The target is a DUF937 domain-containing protein from Acidisoma, possibly a single domain of it: MSGLFGQILQSLGMGEAEQNAAPVVHGALSDVLNLNSPDGINNLANSFAASGLGQHVQSWIGSGGNIPITAEQVQGVLSNDQVQALIQRTGLPIAALMPLVSKLLPHAVDQATPGGATPNTDSQNV

The starting design is a minibinder of 65 residues: HLSKEEKEELKERLYKASLFFIYEHAKARERFAKKGKLNKRTDEMFERIRDRHRKKIERMFELLN

Modelled complex:
Amino acid sequence: MSGLFGQILQSLGMGEAEQNAAPVVHGALSDVLNLNSPDGINNLANSFAASGLGQHVQSWIGSGGNIPITAEQVQGVLSNDQVQALIQRTGLPIAALMPLVSKLLPHAVDQATPGGATPNTDSQNV
Amino acid sequence: HLSKEEKEELKERLYKASLFFIYEHAKARERFAKKGKLNKRTDEMFERIRDRHRKKIERMFELLN
Repeated sequence: MSGLFGQILQSLGMGEAEQNAAPVVHGALSDVLNLNSPDGINNLANSFAASGLGQHVQSWIGSGGNIPITAEQVQGVLSNDQVQALIQRTGLPIAALMPLVSKLLPHAVDQATPGGATPNTDSQNV
Repeated sequence: HLSKEEKEELKERLYKASLFFIYEHAKARERFAKKGKLNKRTDEMFERIRDRHRKKIERMFELLN
């Protein structure tokens, strides 16, 4: 039953309800933010940098610990269209969606960037 | 008349209800797909049920703000 993914989610402070919903939300994040493409990862990194959170997204791409973000910070980074697409893809209202997204997005980016490199090879600070 | 504490408890219940629903919805849809019963008509049914539930929960959240 418990896989590595479930153990990671539990270490992030996620209870059983969140762990059960996480695959739906994780899939929606990958699709809406285009995380399986270099362009999607770069676009997300640029959006976070523009919002003063560049160190956060670089920690998720790099090898090492992921710097956490809040639901408010993520909502401030994502466009309204992205948030609406996530709502429609998951079926979660924004009040339930954003807390989960803030916990899952670092992991989704980390998982999408194996080896700790951006597709654009220009690393920020080391 | 609901106190601030009662409103926060109900918001937590709505949060968990939202998560429970999308989990059960995803499982039911996957079961339909595995049985070869997922087609355009049944997929639209699943989408309609999900959208209706989300809008109901949204209204409940709005009433608690």

The site on the target includes a helical stretch bearing Ala17, Glu18, Asn20, Ala21 and Val24. Beside it, a helix carrying Ile87 to Thr90 leads through the Gly91-Leu92-Pro93 loop into helical Ala95, Ala96 and Leu100. The binder meets this surface with Tyr15, Leu19, Ile22 and Tyr23 on its first helix, and Arg50, Arg54, Ile57, Glu58 and Phe61 on its second. All structures and binding outcomes here are computer predictions, not measurements. Each step makes substitutions in the binder and is compared with the parent sequence, the best design so far.

The first step changes Arg50 to Lys, and predicted affinity increases. Both side chains hydrogen-bond to the backbone of target Gln88 and Arg89 and rest against Gly91. A positive group suits the exposed carbonyls at the end of a helix, but the unchanged contacts do not reveal why lysine does better. Lys50 enters the parent sequence.

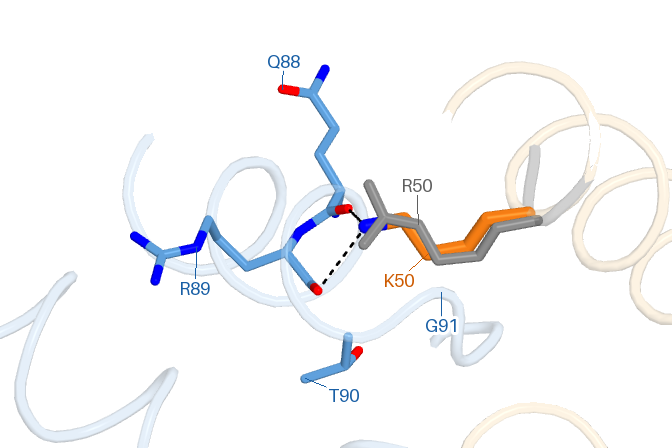
Arg50 to Lys beside target Gln88, Arg89, Thr90 and Gly91, with the old side chain in gray, the new one in orange and target residues in blue. Only one of the repeated predictions is pictured each time, with dashes for its possible hydrogen bonds; the text counts only contacts that most of the models share.

Changing Leu19 to Val together with Tyr23 to Ser is computed to be unfavorable. Leu19 touches target Ala17, Glu18, Ala21, Leu92 and Leu100, while the shorter valine reaches only Ala17 and Glu18. Ser23 still meets target Asn20, and binder Tyr15 picks up Leu100. Lost hydrophobic packing is a plausible cause, though either substitution could contribute. Neither is kept.

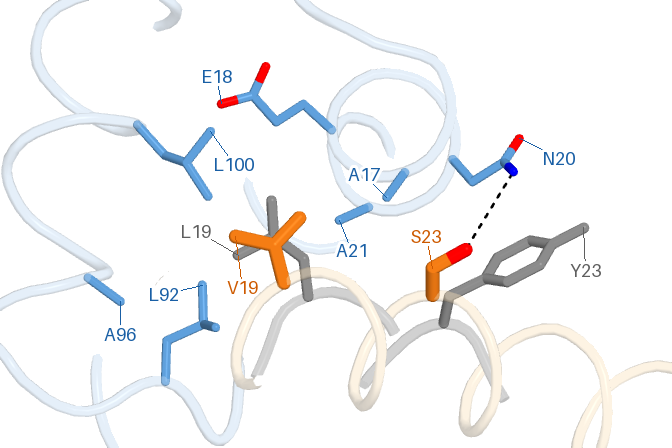
Leu19 to Val and Tyr23 to Ser, with target Ala17, Glu18, Asn20, Ala21, Leu92, Ala96 and Leu100.

With Lys50 to Gln, the modelled interaction gets weaker. Glutamine stays against target Gly91, but hydrogen-bonds to the backbone of Thr90 instead of Gln88 and Arg89. A shorter, neutral side chain probably serves this helix end less well, so lysine stays.

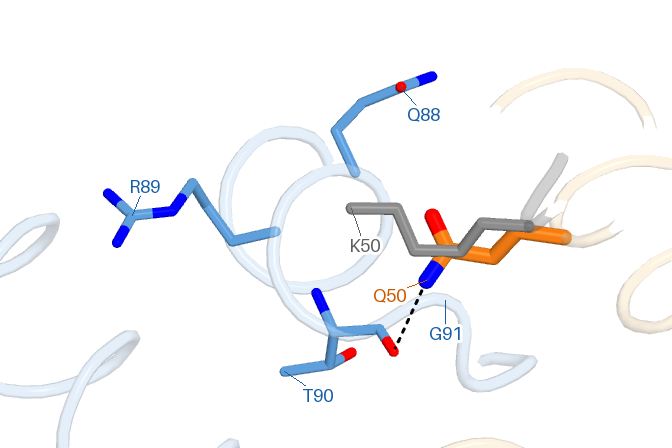
Lys50 to Gln near target Gln88, Arg89, Thr90 and Gly91.

The next step pairs Lys50 to Tyr with Arg54 to Phe, and predicted binding is greatly reduced. In the parent sequence, Lys50 bonds to the target backbone and Arg54 lies along Ile87, Gly91, Leu92 and Pro93. The model cannot place the variant reliably, so its contacts are unknown. Rigid rings may be poor replacements for flexible, charged chains here, and the pair is dropped.

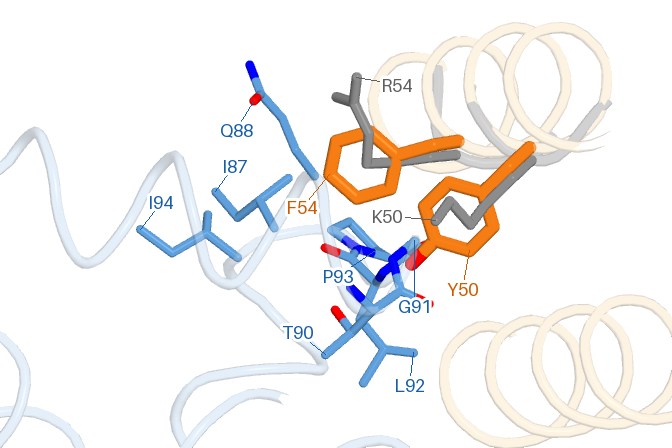
Lys50 to Tyr and Arg54 to Phe, laid onto the parent's pose near target Ile87, Gln88 and Thr90 to Ile94.

Leu19 to Phe strongly underperforms in silico. The ring keeps leucine's partners and adds target Ala96, but binder Tyr15 loses both its hydrogen bond and its packing with target Glu18. The extra bulk may disturb the surrounding fit, a reminder that touching more of the target need not help. Leucine remains.

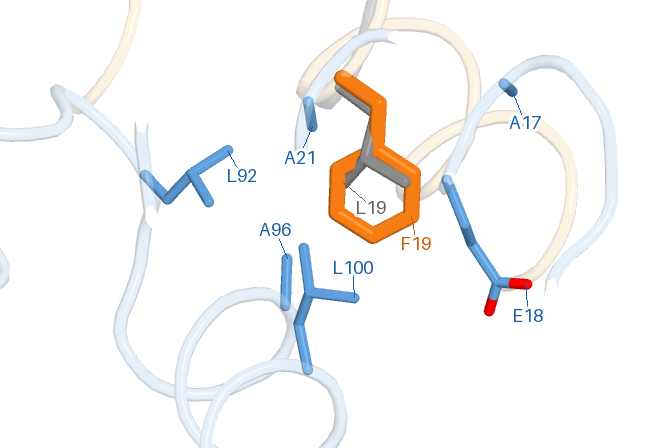
Leu19 to Phe among target Ala17, Glu18, Ala21, Leu92, Ala96 and Leu100.

Ile57 to Val leaves predicted binding essentially unchanged. Either branched side chain packs against target Pro93, so isoleucine's additional carbon appears to matter little. With no clear gain, the parent sequence keeps Ile57.

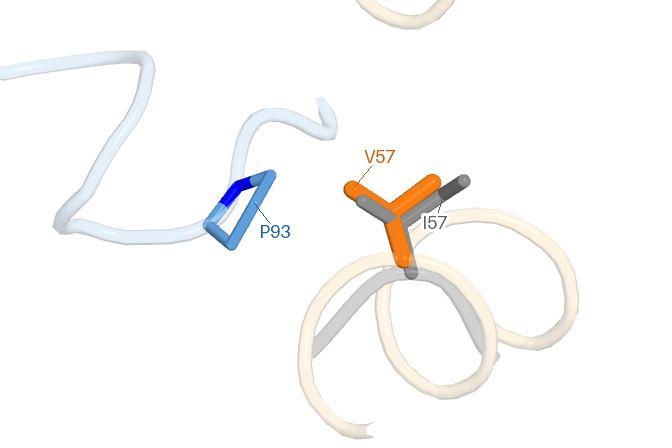
Ile57 to Val beside target Pro93.

When Leu19 to Trp is combined with Ile22 to Phe, predicted affinity decreases sharply. The original residues share target Ala21 and Leu92, with Ile22 also covering Val24 and Gly91. No dependable binding arrangement emerges for the variant. The larger rings may crowd this closely packed patch, though their effects cannot be separated, and both are discarded.

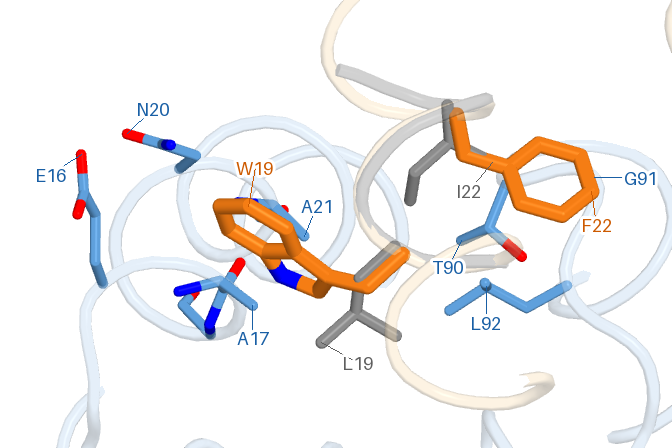
Leu19 to Trp and Ile22 to Phe, superimposed on the parent's pose near target Glu16 to Glu18, Asn20, Ala21 and Thr90 to Leu92.

His53 to Asn with Phe61 to Val outperforms the parent sequence in silico. Position 53 has no lasting target contact before or after, and Val61 gives up phenylalanine's packing on target Pro93 and Ala95. Binder Tyr15 gains those same partners while leaving target Glu18, and binder Ser18 now meets Pro93. Removing the ring may let the first helix settle against the loop, but neither substitution is tested alone. Both are carried forward.

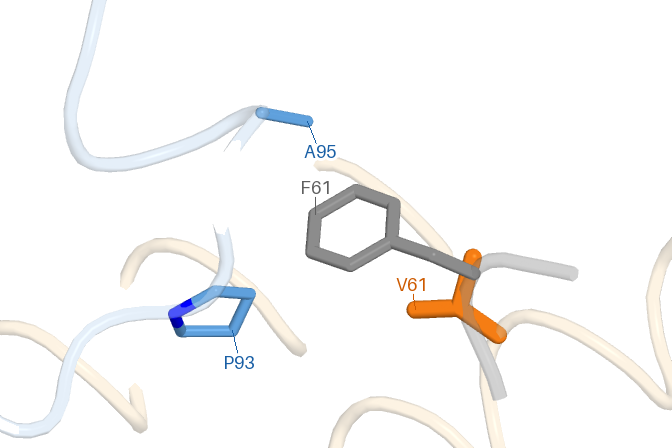
Phe61 to Val with target Pro93 and Ala95.

In this new background, Ile57 to Val is computed to be about neutral. Valine again preserves the contact with target Pro93, suggesting that either compact hydrophobic residue can serve. Ile57 is retained.

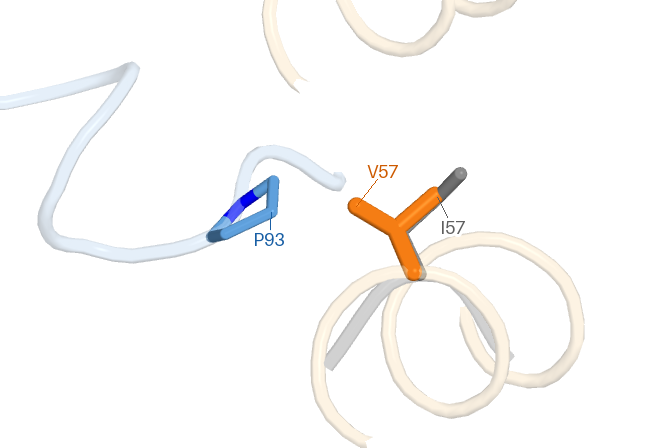
Ile57 to Val in the updated parent sequence, next to target Pro93.

After Tyr23 to Leu, the modelled interaction gets much weaker. Both residues pack against target Asn20, so the contacts alone do not account for the drop. A polar amide may prefer a neighbor with a ring or hydroxyl to a purely aliphatic one. Tyrosine stays.

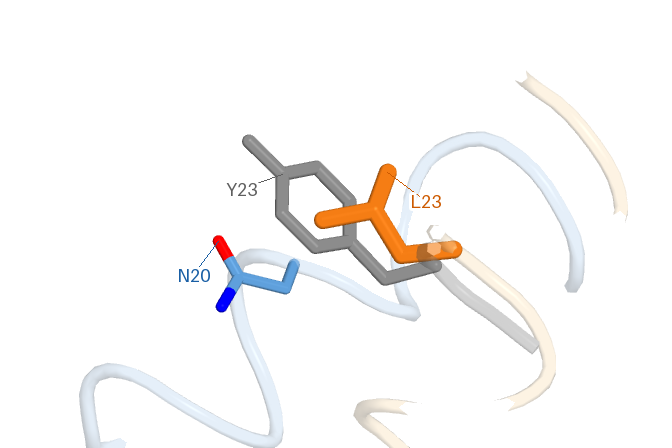
Tyr23 to Leu beside target Asn20.

Ser18 to Gly makes little difference to predicted affinity. Serine packs against target Pro93, whereas glycine only grazes Leu92. The serine contact thus seems dispensable, but removing it brings no advantage and the parent sequence stands.

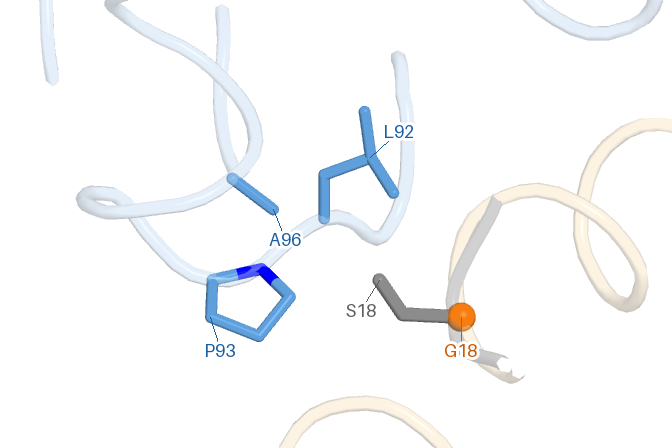
Ser18 to Gly near target Leu92, Pro93 and Ala96.

Arg54 to Met plus Ile57 to Phe is computed to be highly unfavorable. Both original residues touch target Pro93, and Arg54 extends across Ile87, Gly91 and Leu92. The variant's placement is too uncertain to read contacts from. Lost charge, added bulk or both could be responsible, and neither substitution is adopted.

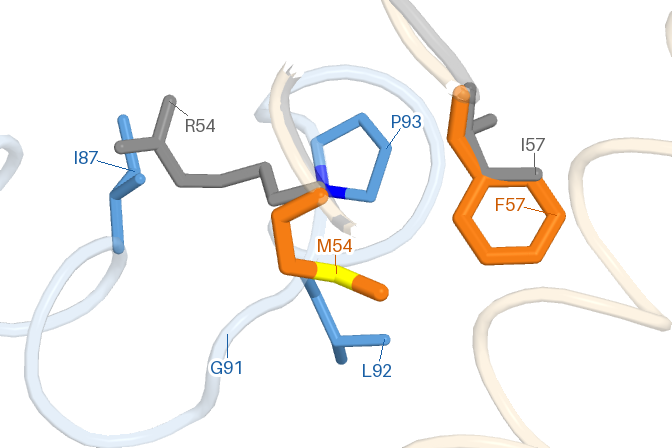
Arg54 to Met and Ile57 to Phe, overlaid on the parent's pose with target Ile87, Gly91, Leu92 and Pro93.

For Glu47 to Lys, predicted binding is about the same. Glutamate only brushes target Gln88, and lysine makes no persistent contact. Tolerance of a charge reversal fits a position at the margin of the interface. Glu47 is left in place.

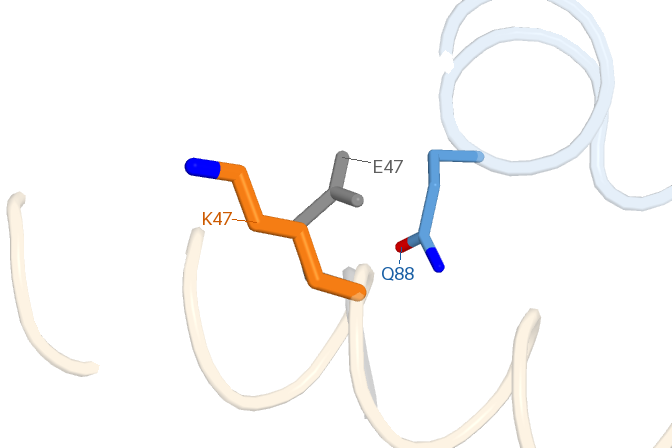
Glu47 to Lys near target Gln88.

Ser18 to Asn brings a large decrease in predicted affinity. Serine's packing on target Pro93 gives way to glancing contacts with Gly91, Leu92 and Pro93. Since glycine is tolerated, the likely problem is fitting a larger polar group against this mostly nonpolar loop. Serine is kept.

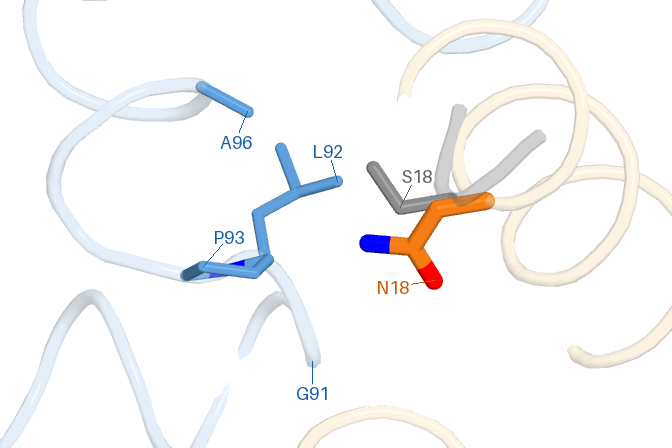
Ser18 to Asn with target Gly91, Leu92, Pro93 and Ala96.

Tyr15 to Lys and Ala26 to Val together make the modelled interaction far weaker. Lys15 keeps target Ala95 and Ala96 but loses Pro93. Val26 packs on target Val24, which alanine scarcely reaches, while binder Ile22 loses target Ala21. Removing a ring from the proline could be costly, as could a shift caused by the larger valine. The pair is rejected.

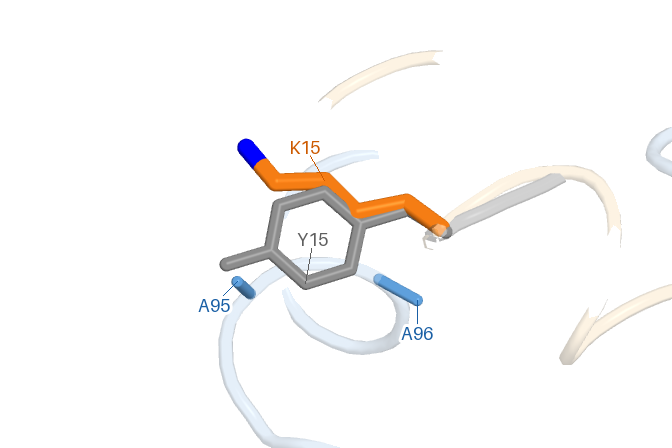
Tyr15 to Lys near target Ala95 and Ala96, with the old binder laid onto the new pose.

Asn65 to Gln has no appreciable effect on predicted binding. Neither amide holds a contact with the target from this spot at the binder's C-terminus, and Asn65 remains.

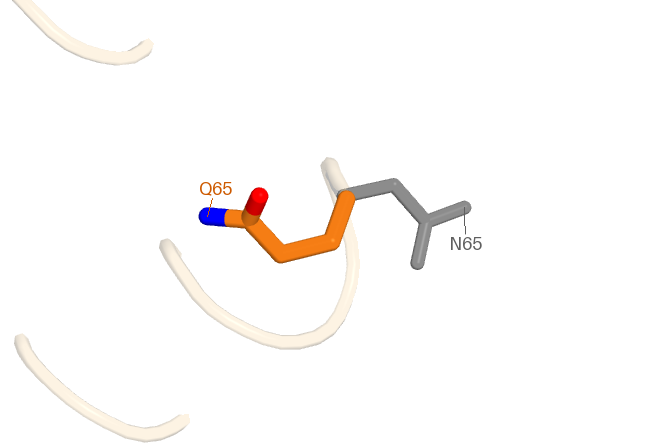
Asn65 to Gln, with no target residue close enough to be drawn.

Combining Lys16 to Glu with Ile57 to Phe underperforms by a wide margin in silico. Lys16 lightly touches target Glu18, whereas Glu16 skims Ala17, and Phe57 fails to maintain isoleucine's packing on Pro93. That loss could matter, as could placing a negative charge near target Glu18. The parent sequence is unchanged.

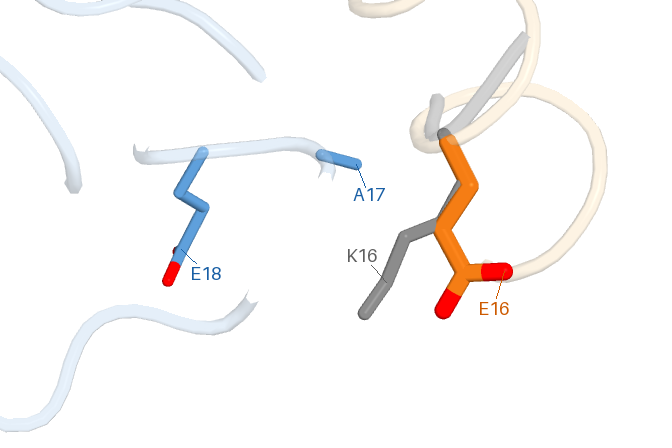
Lys16 to Glu beside target Ala17 and Glu18.

With Lys16 to Ile and Lys50 to Ala, predicted binding is severely reduced. Position 16 trades a faint contact with target Glu18 for one with Ala17. In the current parent sequence, Lys50 hydrogen-bonds to the backbone of target Arg89 and packs on Thr90 and Gly91, while alanine hardly reaches Gly91. Losing this anchor is a likely cause, consistent with the glutamine result, although Lys16 may also matter. Both lysines stay.

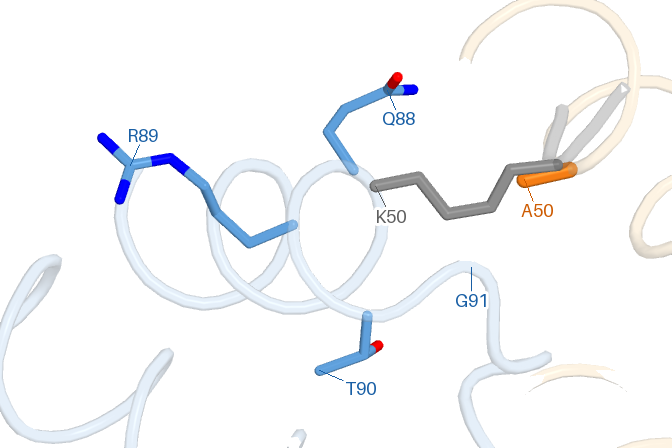
Lys50 to Ala near target Gln88, Arg89, Thr90 and Gly91.

Predicted affinity decreases when Glu47 to Met accompanies Glu58 to Gln. Met47 loses the marginal contact with target Gln88, and Gln58 packs on Pro93 just as glutamate does. These small differences offer no clear explanation, and the substitutions are not kept.

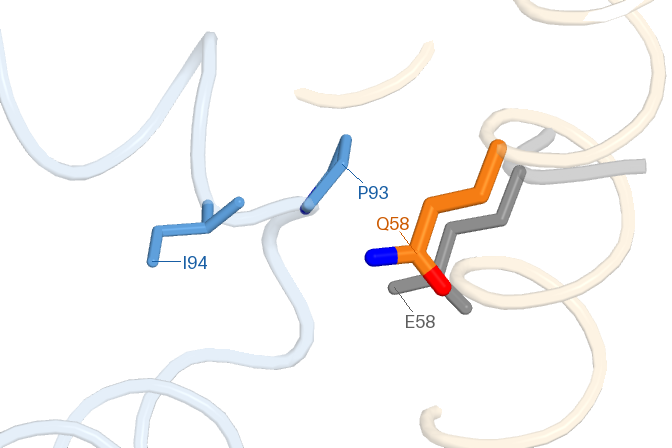
Glu58 to Gln with target Pro93 and Ile94.

The best design carries Arg50 to Lys, His53 to Asn and Phe61 to Val. Its interface is modelled with confidence, and its predicted binding is much improved over the start.

Its sequence is: HLSKEEKEELKERLYKASLFFIYEHAKARERFAKKGKLNKRTDEMFERIKDRNRKKIERMVELLN

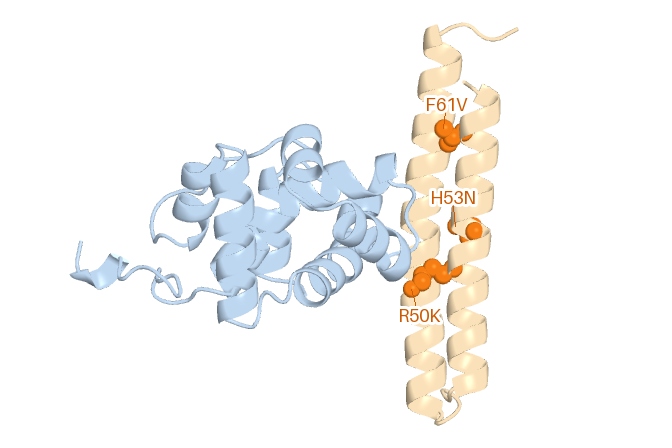
The final complex, with the target in pale blue, the binder in pale orange and side chains that differ from the start as orange spheres.

For this target, the predictions favor a close fit around the Gly91-Leu92-Pro93 loop and the neighboring helix. On the binder's first helix, they favor medium aliphatic side chains, Leu19 and Ile22, against target Ala21 and Leu92, with Tyr23 beside Asn20 and a residue as small as serine or glycine at position 18. Tyr15 covers target Pro93, Ala95 and Ala96, although its contribution is never isolated.

On the second helix, they favor a long, positive side chain at position 50, preferably lysine, to bond with the target backbone at Arg89. Arg54 lies along the loop, while isoleucine or valine at 57 and Glu58 meet Pro93. Asn53 and Val61 are favored as a pair without steady contacts of their own, and positions 47 and 65 tolerate the single substitutions tried.

The predictions argue against Phe19, Asn18, Leu23 and Gln50 individually. They also disfavor combinations that remove the positive charge at 16, 50 or 54, or that put aromatic rings at 22, 50, 54 or 57.